# Editing a minibinder against a beta-ketoacyl synthase domain

Target, the N-terminal domain of a Burkholderiaceae beta-ketoacyl synthase: MTGETLAWARGYAIVDSCERRSMAYEQLDPEIGNGLRNADPTVWPVLDSVAALYRANRARLEPHRDHVGMIHYGSAYPKAIAQRVIADMSRNGRVSPAAFINANAGAALSICCTRFGFRGPTMNLTMPAASARTLVDVLAARWLGQGSARYLILVAADFEAAADIRVTGTLIRRLDLG

Starting minibinder: MKFKEIKLDNGSRVLYSDSPDMFVVLEGNPEDPDYDFLHFFFVRDGKLLYSFTVKRKNAEEVLEVVS

The predicted pose of the binder on its target:
Amino acid sequence: MTGETLAWARGYAIVDSCERRSMAYEQLDPEIGNGLRNADPTVWPVLDSVAALYRANRARLEPHRDHVGMIHYGSAYPKAIAQRVIADMSRNGRVSPAAFINANAGAALSICCTRFGFRGPTMNLTMPAASARTLVDVLAARWLGQGSARYLILVAADFEAAADIRVTGTLIRRLDLG
Amino acid sequence: MKFKEIKLDNGSRVLYSDSPDMFVVLEGNPEDPDYDFLHFFFVRDGKLLYSFTVKRKNAEEVLEVVS
């Protein structure tokens, strides 16, 4: 069963996909990674995967950036820092600005949308990818069906071991019914 | 519910309640809804259950789906 067959059953067509793993900041294309040396390491492989999909599909995506959306999900985010910030806020009513900036699970999503000019609908969700799949498929089908997205980039990012991340990026579009 | 606000150095704002079971970070460009983001953090007993991020323009729709 091919990826296109599975996408048909889910109500969308897979255009392209890529995988990335944990990476060093220096492995990012400098144009794409500028200013992100101090970002959380979970950001880098997500950004790299979206850049790879955009570059390979520039002709499809660039004219339609007003309708390119993103769904980023999975367990690979700065969880320990986020939990510490939440605990401090709950206990003391205070938050460290620096710690909070580093705790933001949605940073990779917002960076990608801003850097690539994606104006379509977006969501990040910090559930493990397997747990999030039904919700992700529902939103993807809705946004493609409504036409608020012409294309979506789905990015699943999970830890396979403590600091070892697997990122799967998938570019999808609406099935043509016509 | 009453929300408190903390302004961060980068212009973002954190909104949270007196007894937080949720708080929200407003981040991005408030004058361009395509790049104005809401980051929600759901909490129970001082522990993060999950979080999600949406563009402000899509927040109501996504909250209806996930709730």

The site included a stretch of the target's helices and loops from Ala82 to Arg119, a strand from Thr122 to Leu125, and a helix bearing Leu135, Arg142 and Trp143. The binder was 67 residues long, so every higher number belongs to the target.

All structures and binding effects here are computed estimates that only experiments could confirm. Each trial was made on the baseline, the best design up to that point.

## The binder's third strand and a nearby loop

Trial 1 made H39L in the binder's third strand. The starting design could not be placed confidently on the target, so His39 had no known partners. The edit made for a better predicted binder and was carried forward. Leu39 packed against the target's Ala103, suggesting that this spot suited a nonpolar side chain better than a polar imidazole.

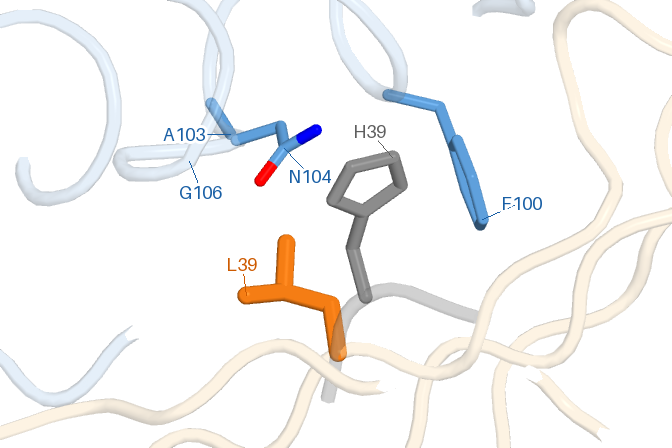
H39L beside the target's Phe100, Ala103 and Asn104, with the old side chain gray, the new one orange and target residues blue. Dashes in these pictures mark polar contacts in a single prediction; a bond that most other predictions lack is treated as absent in the text.

Trial 2 made L26P in a binder loop, where Leu26 lay against the target's Phe100. In silico, the edit left affinity about the same, and the baseline stayed. Pro26 had no lasting contact. Elsewhere, the binder's Asp9 gained a salt bridge to Arg94 and Phe23 settled on Ile86 and Met89, while Tyr16 and Val24 left Met89. The gains and losses may have cancelled.

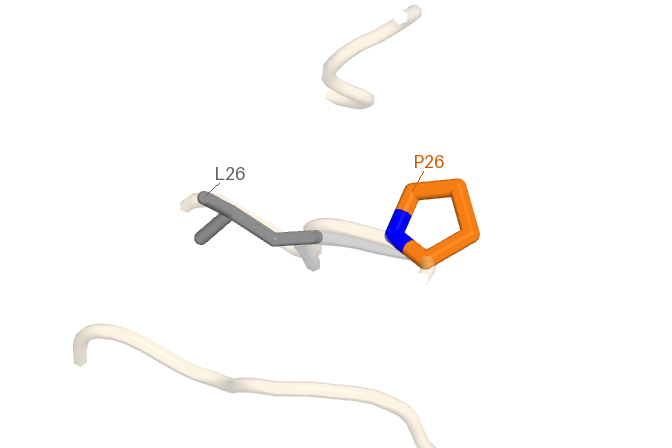
L26P, with the old binder laid onto the new pose and no target residue near enough to draw.

## The binder's strands and helix

Trial 3 combined I6T+T53D+K57M. The binder's Ile6 had packed on Met89, Gly93 and Arg94. Thr53 had hydrogen-bonded to Asn104 and paired backbones with Asn124, and Lys57 had bonded to the backbone of Arg119. With these edits, the modelled association deteriorated sharply, and no reliable pose remained. Reduced nonpolar packing, a new charge at the interface and a lost hydrogen-bond donor were all plausible causes, but the trial could not separate them.

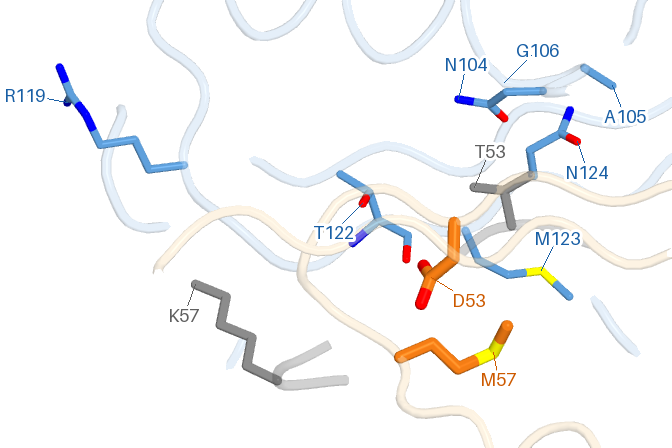
T53D and K57M near the target's Asn104, Arg119 and Asn124, with the variant laid onto the earlier design's pose.

Trial 4 made V65R in the binder's helix, where Val65 rested on the target's Leu135 and Val138. The variant was predicted to come out far behind the baseline and could not be placed with confidence. A long, charged side chain probably fitted poorly on this nonpolar patch, especially with the target's positive Arg142 nearby.

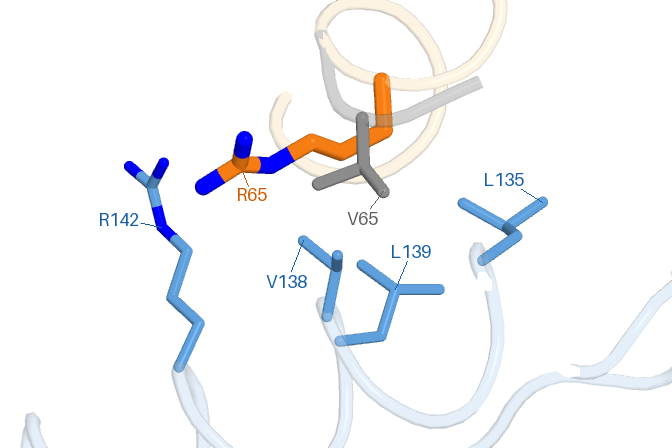
V65R with the target's Leu135, Val138, Leu139 and Arg142.

Trial 5 made Y50L in the binder's fourth strand, where Tyr50 packed on the target's Met127. This made for a worse predicted binder. Leu50 touched both Leu125 and Met127, but the binder's Leu8, Tyr35 and Phe37 lost their hold on Phe100 as Phe41 moved onto it. The flat aromatic ring may have helped seat the binder in a way leucine could not.

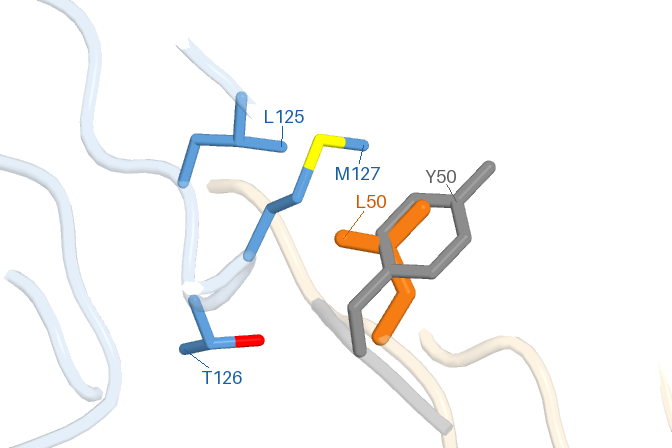
Y50L with the target's Leu125, Thr126 and Met127.

Trial 6 made F52Y on the same strand, where Phe52 lay on the target's Leu125. In silico, the edit lowered affinity. Tyr52 still reached Leu125, but the binder's Leu8, Tyr35 and Phe37 again left Phe100, replaced by Val14 and Phe41. The added hydroxyl may have brought unwelcome bulk and polarity to a tight, nonpolar spot.

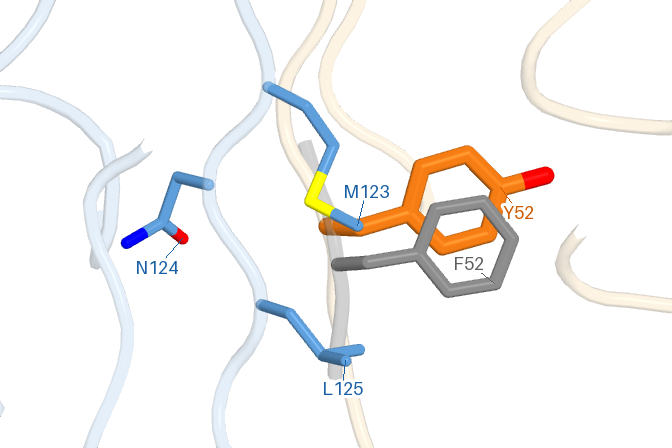
F52Y with the target's Met123, Asn124 and Leu125.

## Around the target's Phe100 and Arg142

Trial 7 made Y35L. The binder's Tyr35, in a loop, had packed on Pro97, Phe100 and Ile101 and hydrogen-bonded to the Pro97 backbone. With this edit, the computed association weakened. Leu35 found no regular partner, and the binder's Leu39 and Leu48 lost contacts with Ala103 and Lys79, respectively. Leucine probably lacked the reach, and it had no hydroxyl for the hydrogen bond.

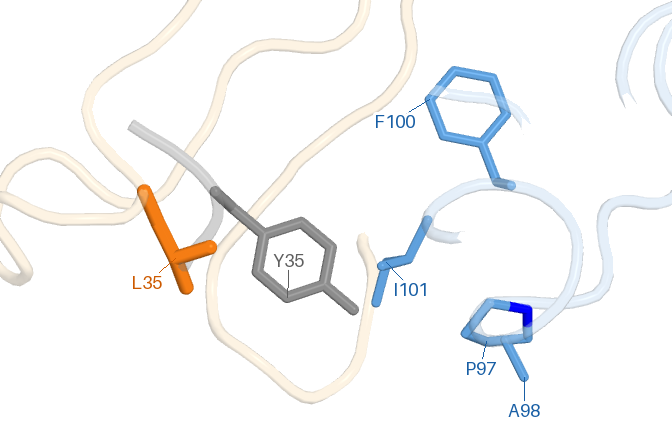
Y35L with the target's Pro97, Ala98, Phe100 and Ile101.

Trial 8 made E64N in the binder's helix, where Glu64 formed a salt bridge with the target's Arg142. The variant was expected to fall behind the baseline, and its pose became uncertain. Asparagine is shorter and neutral, so the lost charge pairing was the likely cost.

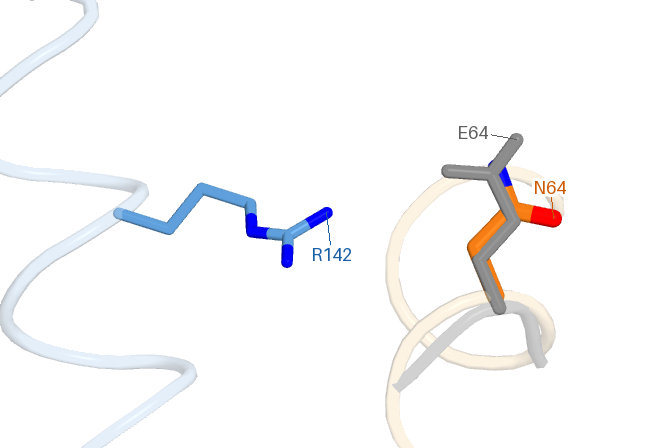
E64N with the target's Arg142.

Trial 9 made V65A, returning to the binder valine that sat on Leu135 and Val138. This made for a worse predicted binder. Ala65 only grazed Leu135, Leu139 and Arg142, and the binder's Leu39 slipped off Ala103. Together with the larger setback from arginine, this suggested that the position needed a nonpolar side chain big enough to fill the gap.

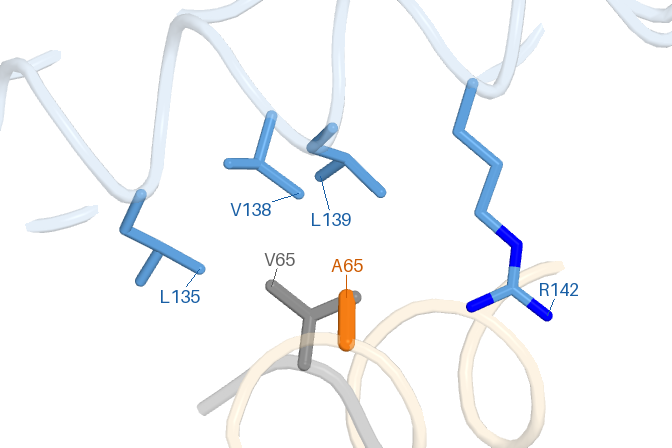
V65A with the target's Leu135, Val138, Leu139 and Arg142.

Trial 10 made E61A. The binder's Glu61 had leaned on Arg142 and hydrogen-bonded to Trp143 and Gln146. In silico, the edit lowered affinity and left no dependable pose. A methyl group cannot accept hydrogen bonds, which probably loosened the binder's helix from the target's.

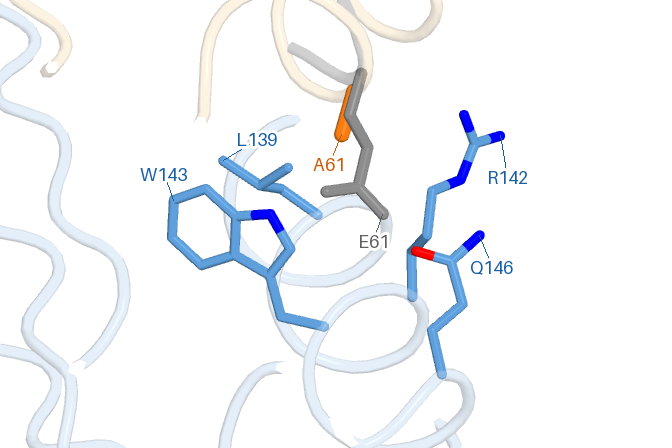
E61A with the target's Leu139, Arg142, Trp143 and Gln146.

Trial 11 made F37R in the binder's third strand, where Phe37 packed on Phe100, Ile101 and Asn104. With this edit, the modelled association became far poorer, and the binder had no clear placement. Putting a charge against a largely hydrophobic surface, while giving up the ring's packing, was the likely reason.

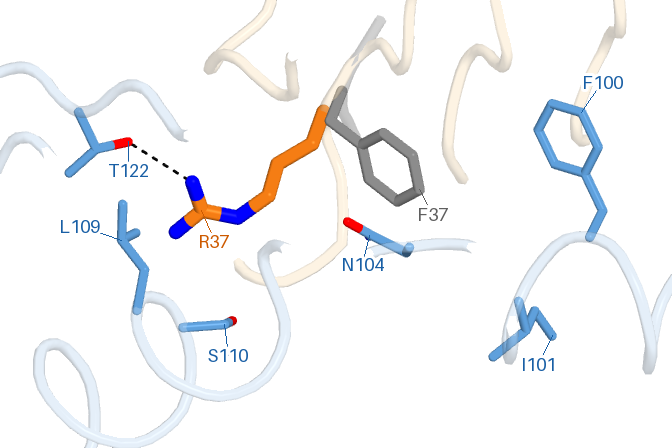
F37R with the target's Phe100, Ile101, Asn104 and Ser110.

## The binder's fourth strand and loops

Trial 12 made F52V, replacing the binder ring that lay on Leu125. The variant was predicted to come out ahead and became the baseline. Val52 only brushed Met123, Asn124 and Leu125, but the binder's Asp32 and Asp34 gained salt bridges to Arg119. Meanwhile Ile6 left Met89, Leu8 left Phe100, and Tyr35 lost its bond to Pro97. Since the larger tyrosine had fared worse, a small side chain suited to strands may have let the binder settle into a better position.

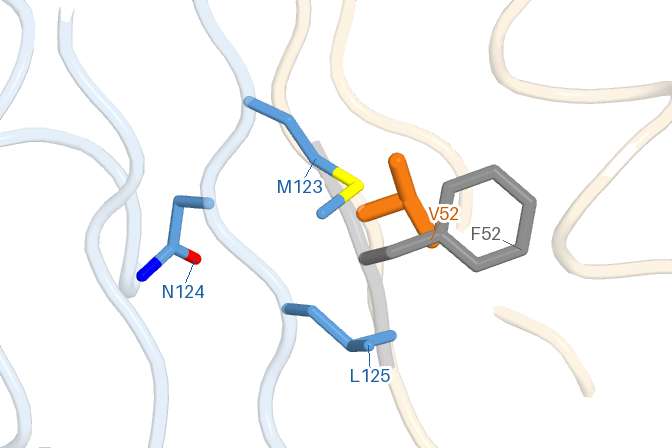
F52V with the target's Met123, Asn124 and Leu125.

Trial 13 combined F3L+M22V+Y50F. The binder's Phe3 and Met22, both in loops, had no persistent target contacts, while Tyr50 now packed on Leu125 and Met127. The set made for an essentially unchanged predicted binder and was not kept. Leu3 and Val22 likewise found no partners, and Phe50 preserved the packing, so the interface apparently changed little.

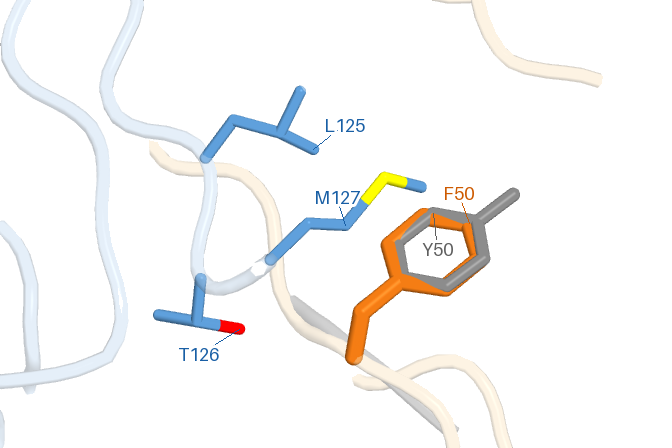
Y50F with the target's Leu125, Thr126 and Met127.

Trial 14 made Y50F alone, removing only the hydroxyl from the binder ring on Leu125 and Met127. In silico, affinity stayed about the same, and Tyr50 was retained. Phe50 kept both partners. Given leucine's poorer showing on the earlier baseline, the ring seemed to matter more than the hydroxyl.

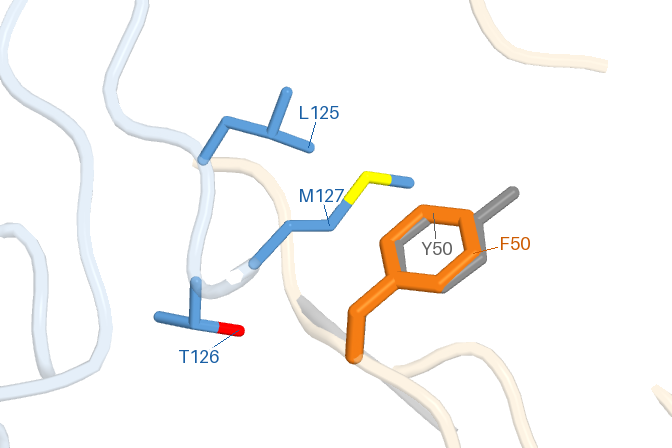
Y50F alone, beside the target's Leu125, Thr126 and Met127.

Trial 15 made S51T. The binder's Ser51 had hydrogen-bonded to the target's Thr126 through both backbone and side chain. With this edit, the computed association held, and the baseline stayed. Thr51 made the same bonds, probably because it kept the hydroxyl and there was room for its methyl group.

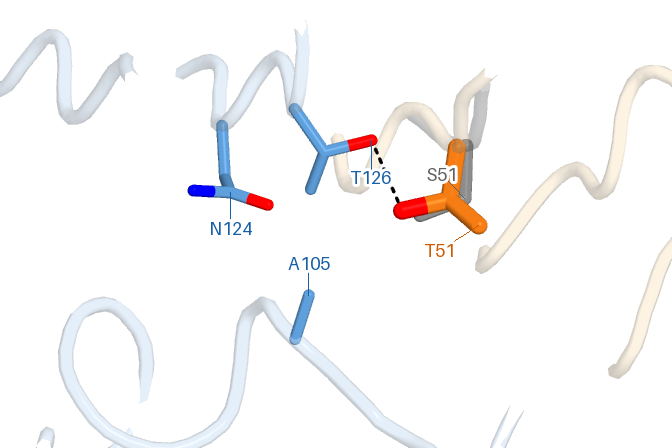
S51T with the target's Ala105, Asn124 and Thr126.

Trial 16 combined F3L+S17K+F23N. The binder's Phe3 and Ser17 had no lasting partners, while Phe23 packed on Ile86 and Met89. The variant was expected to come out ahead, and all three edits entered the baseline. Leu3 packed on Met89, Val95 and Phe100, Lys17 lay against Phe100, and Asn23 made no stable contact. The binder's Met1 also paired backbones with Val95 and packed on Val95 and Pro97. Removing the Phe23 ring may have made room for the N-terminus, but no single edit could be credited, and Leu3 had made no such contacts in trial 13.

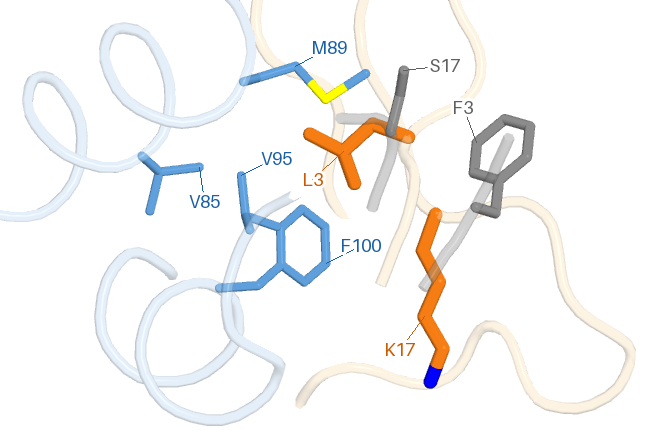
F3L and S17K near the target's Met89, Val95 and Phe100, with the old binder laid onto the new pose.

Trial 17 combined V24A+Y50F+S51T. The binder's Val24 had packed on Phe100 and made a backbone hydrogen bond to Asn104. Tyr50 lay on Leu125 and Met127, and Ser51 bonded to Thr126. The set made for a worse predicted binder and was dropped. Phe50 and Thr51 preserved their contacts, but Ala24 came away from the target, and the binder's Val25 and Glu27 lost packing on Ser110 and Arg115, respectively. V24A was the likeliest cause, since the other edits had each been neutral on the previous baseline, but it was never tried alone.

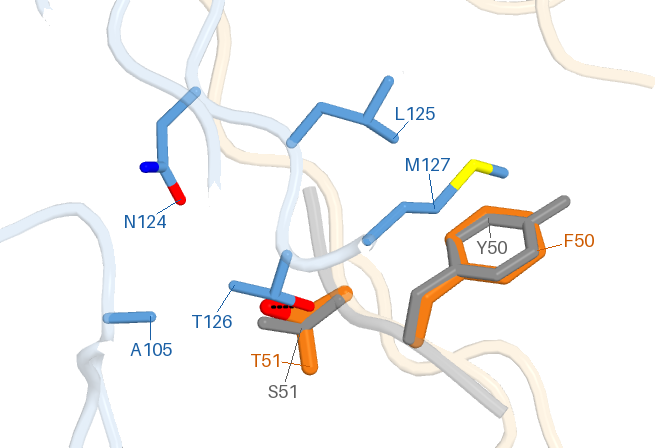
S51T and Y50F with the target's Asn124, Leu125, Thr126 and Met127.

## The interface as a whole

The best design came from trial 16 and carried F3L+S17K+F23N+H39L+F52V. It was predicted to bind far better than the start, with a confidently modelled interface.

Final sequence: MKLKEIKLDNGSRVLYKDSPDMNVVLEGNPEDPDYDFLLFFFVRDGKLLYSVTVKRKNAEEVLEVVS

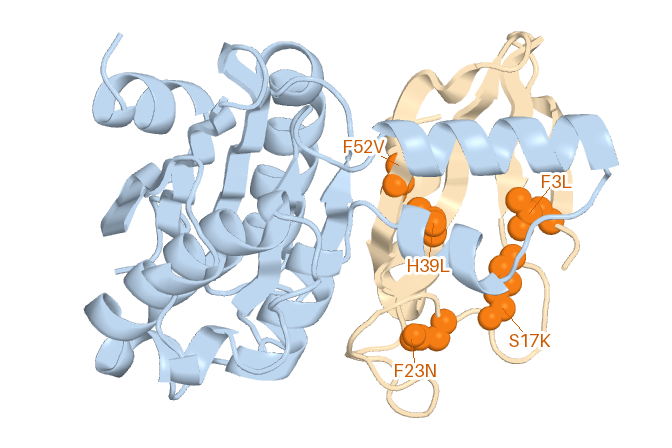
The whole final complex, with the target pale blue, the binder pale orange and side chains that differ from the start as orange spheres.

The predictions favored nonpolar cover for the target's Ile86, Met89, Val95 and Phe100, supplied by the binder's Met1, Leu3, Val24, Leu39 and Phe41. Aromatic rings fared better than the substitutes tried at binder positions 35 and 37, although those trials preceded the rings' move to the surface around Cys113.

Along the target's strand, the models favored backbone pairing through the binder's Ser51 and Thr53. Position 50 suited an aromatic ring, position 51 accepted serine or threonine, and position 52 did best with the compact valine.

Acidic binder residues met the target's arginines: Glu27 paired with Arg115, Asp32 and Asp34 with Arg119, and Glu61 with Arg142, while also bonding to Trp143. The predictions also favored glutamate at 64, though its salt bridge was absent from the final pose, and valine at 65, beside Leu139.

The edits to avoid, by these predictions, were arginine at the hydrophobic binder positions 37 and 65, neutral replacements for the helix glutamates, extra bulk at 52, and the loss of the ring at 35 or 50 or of valine's packing at 65.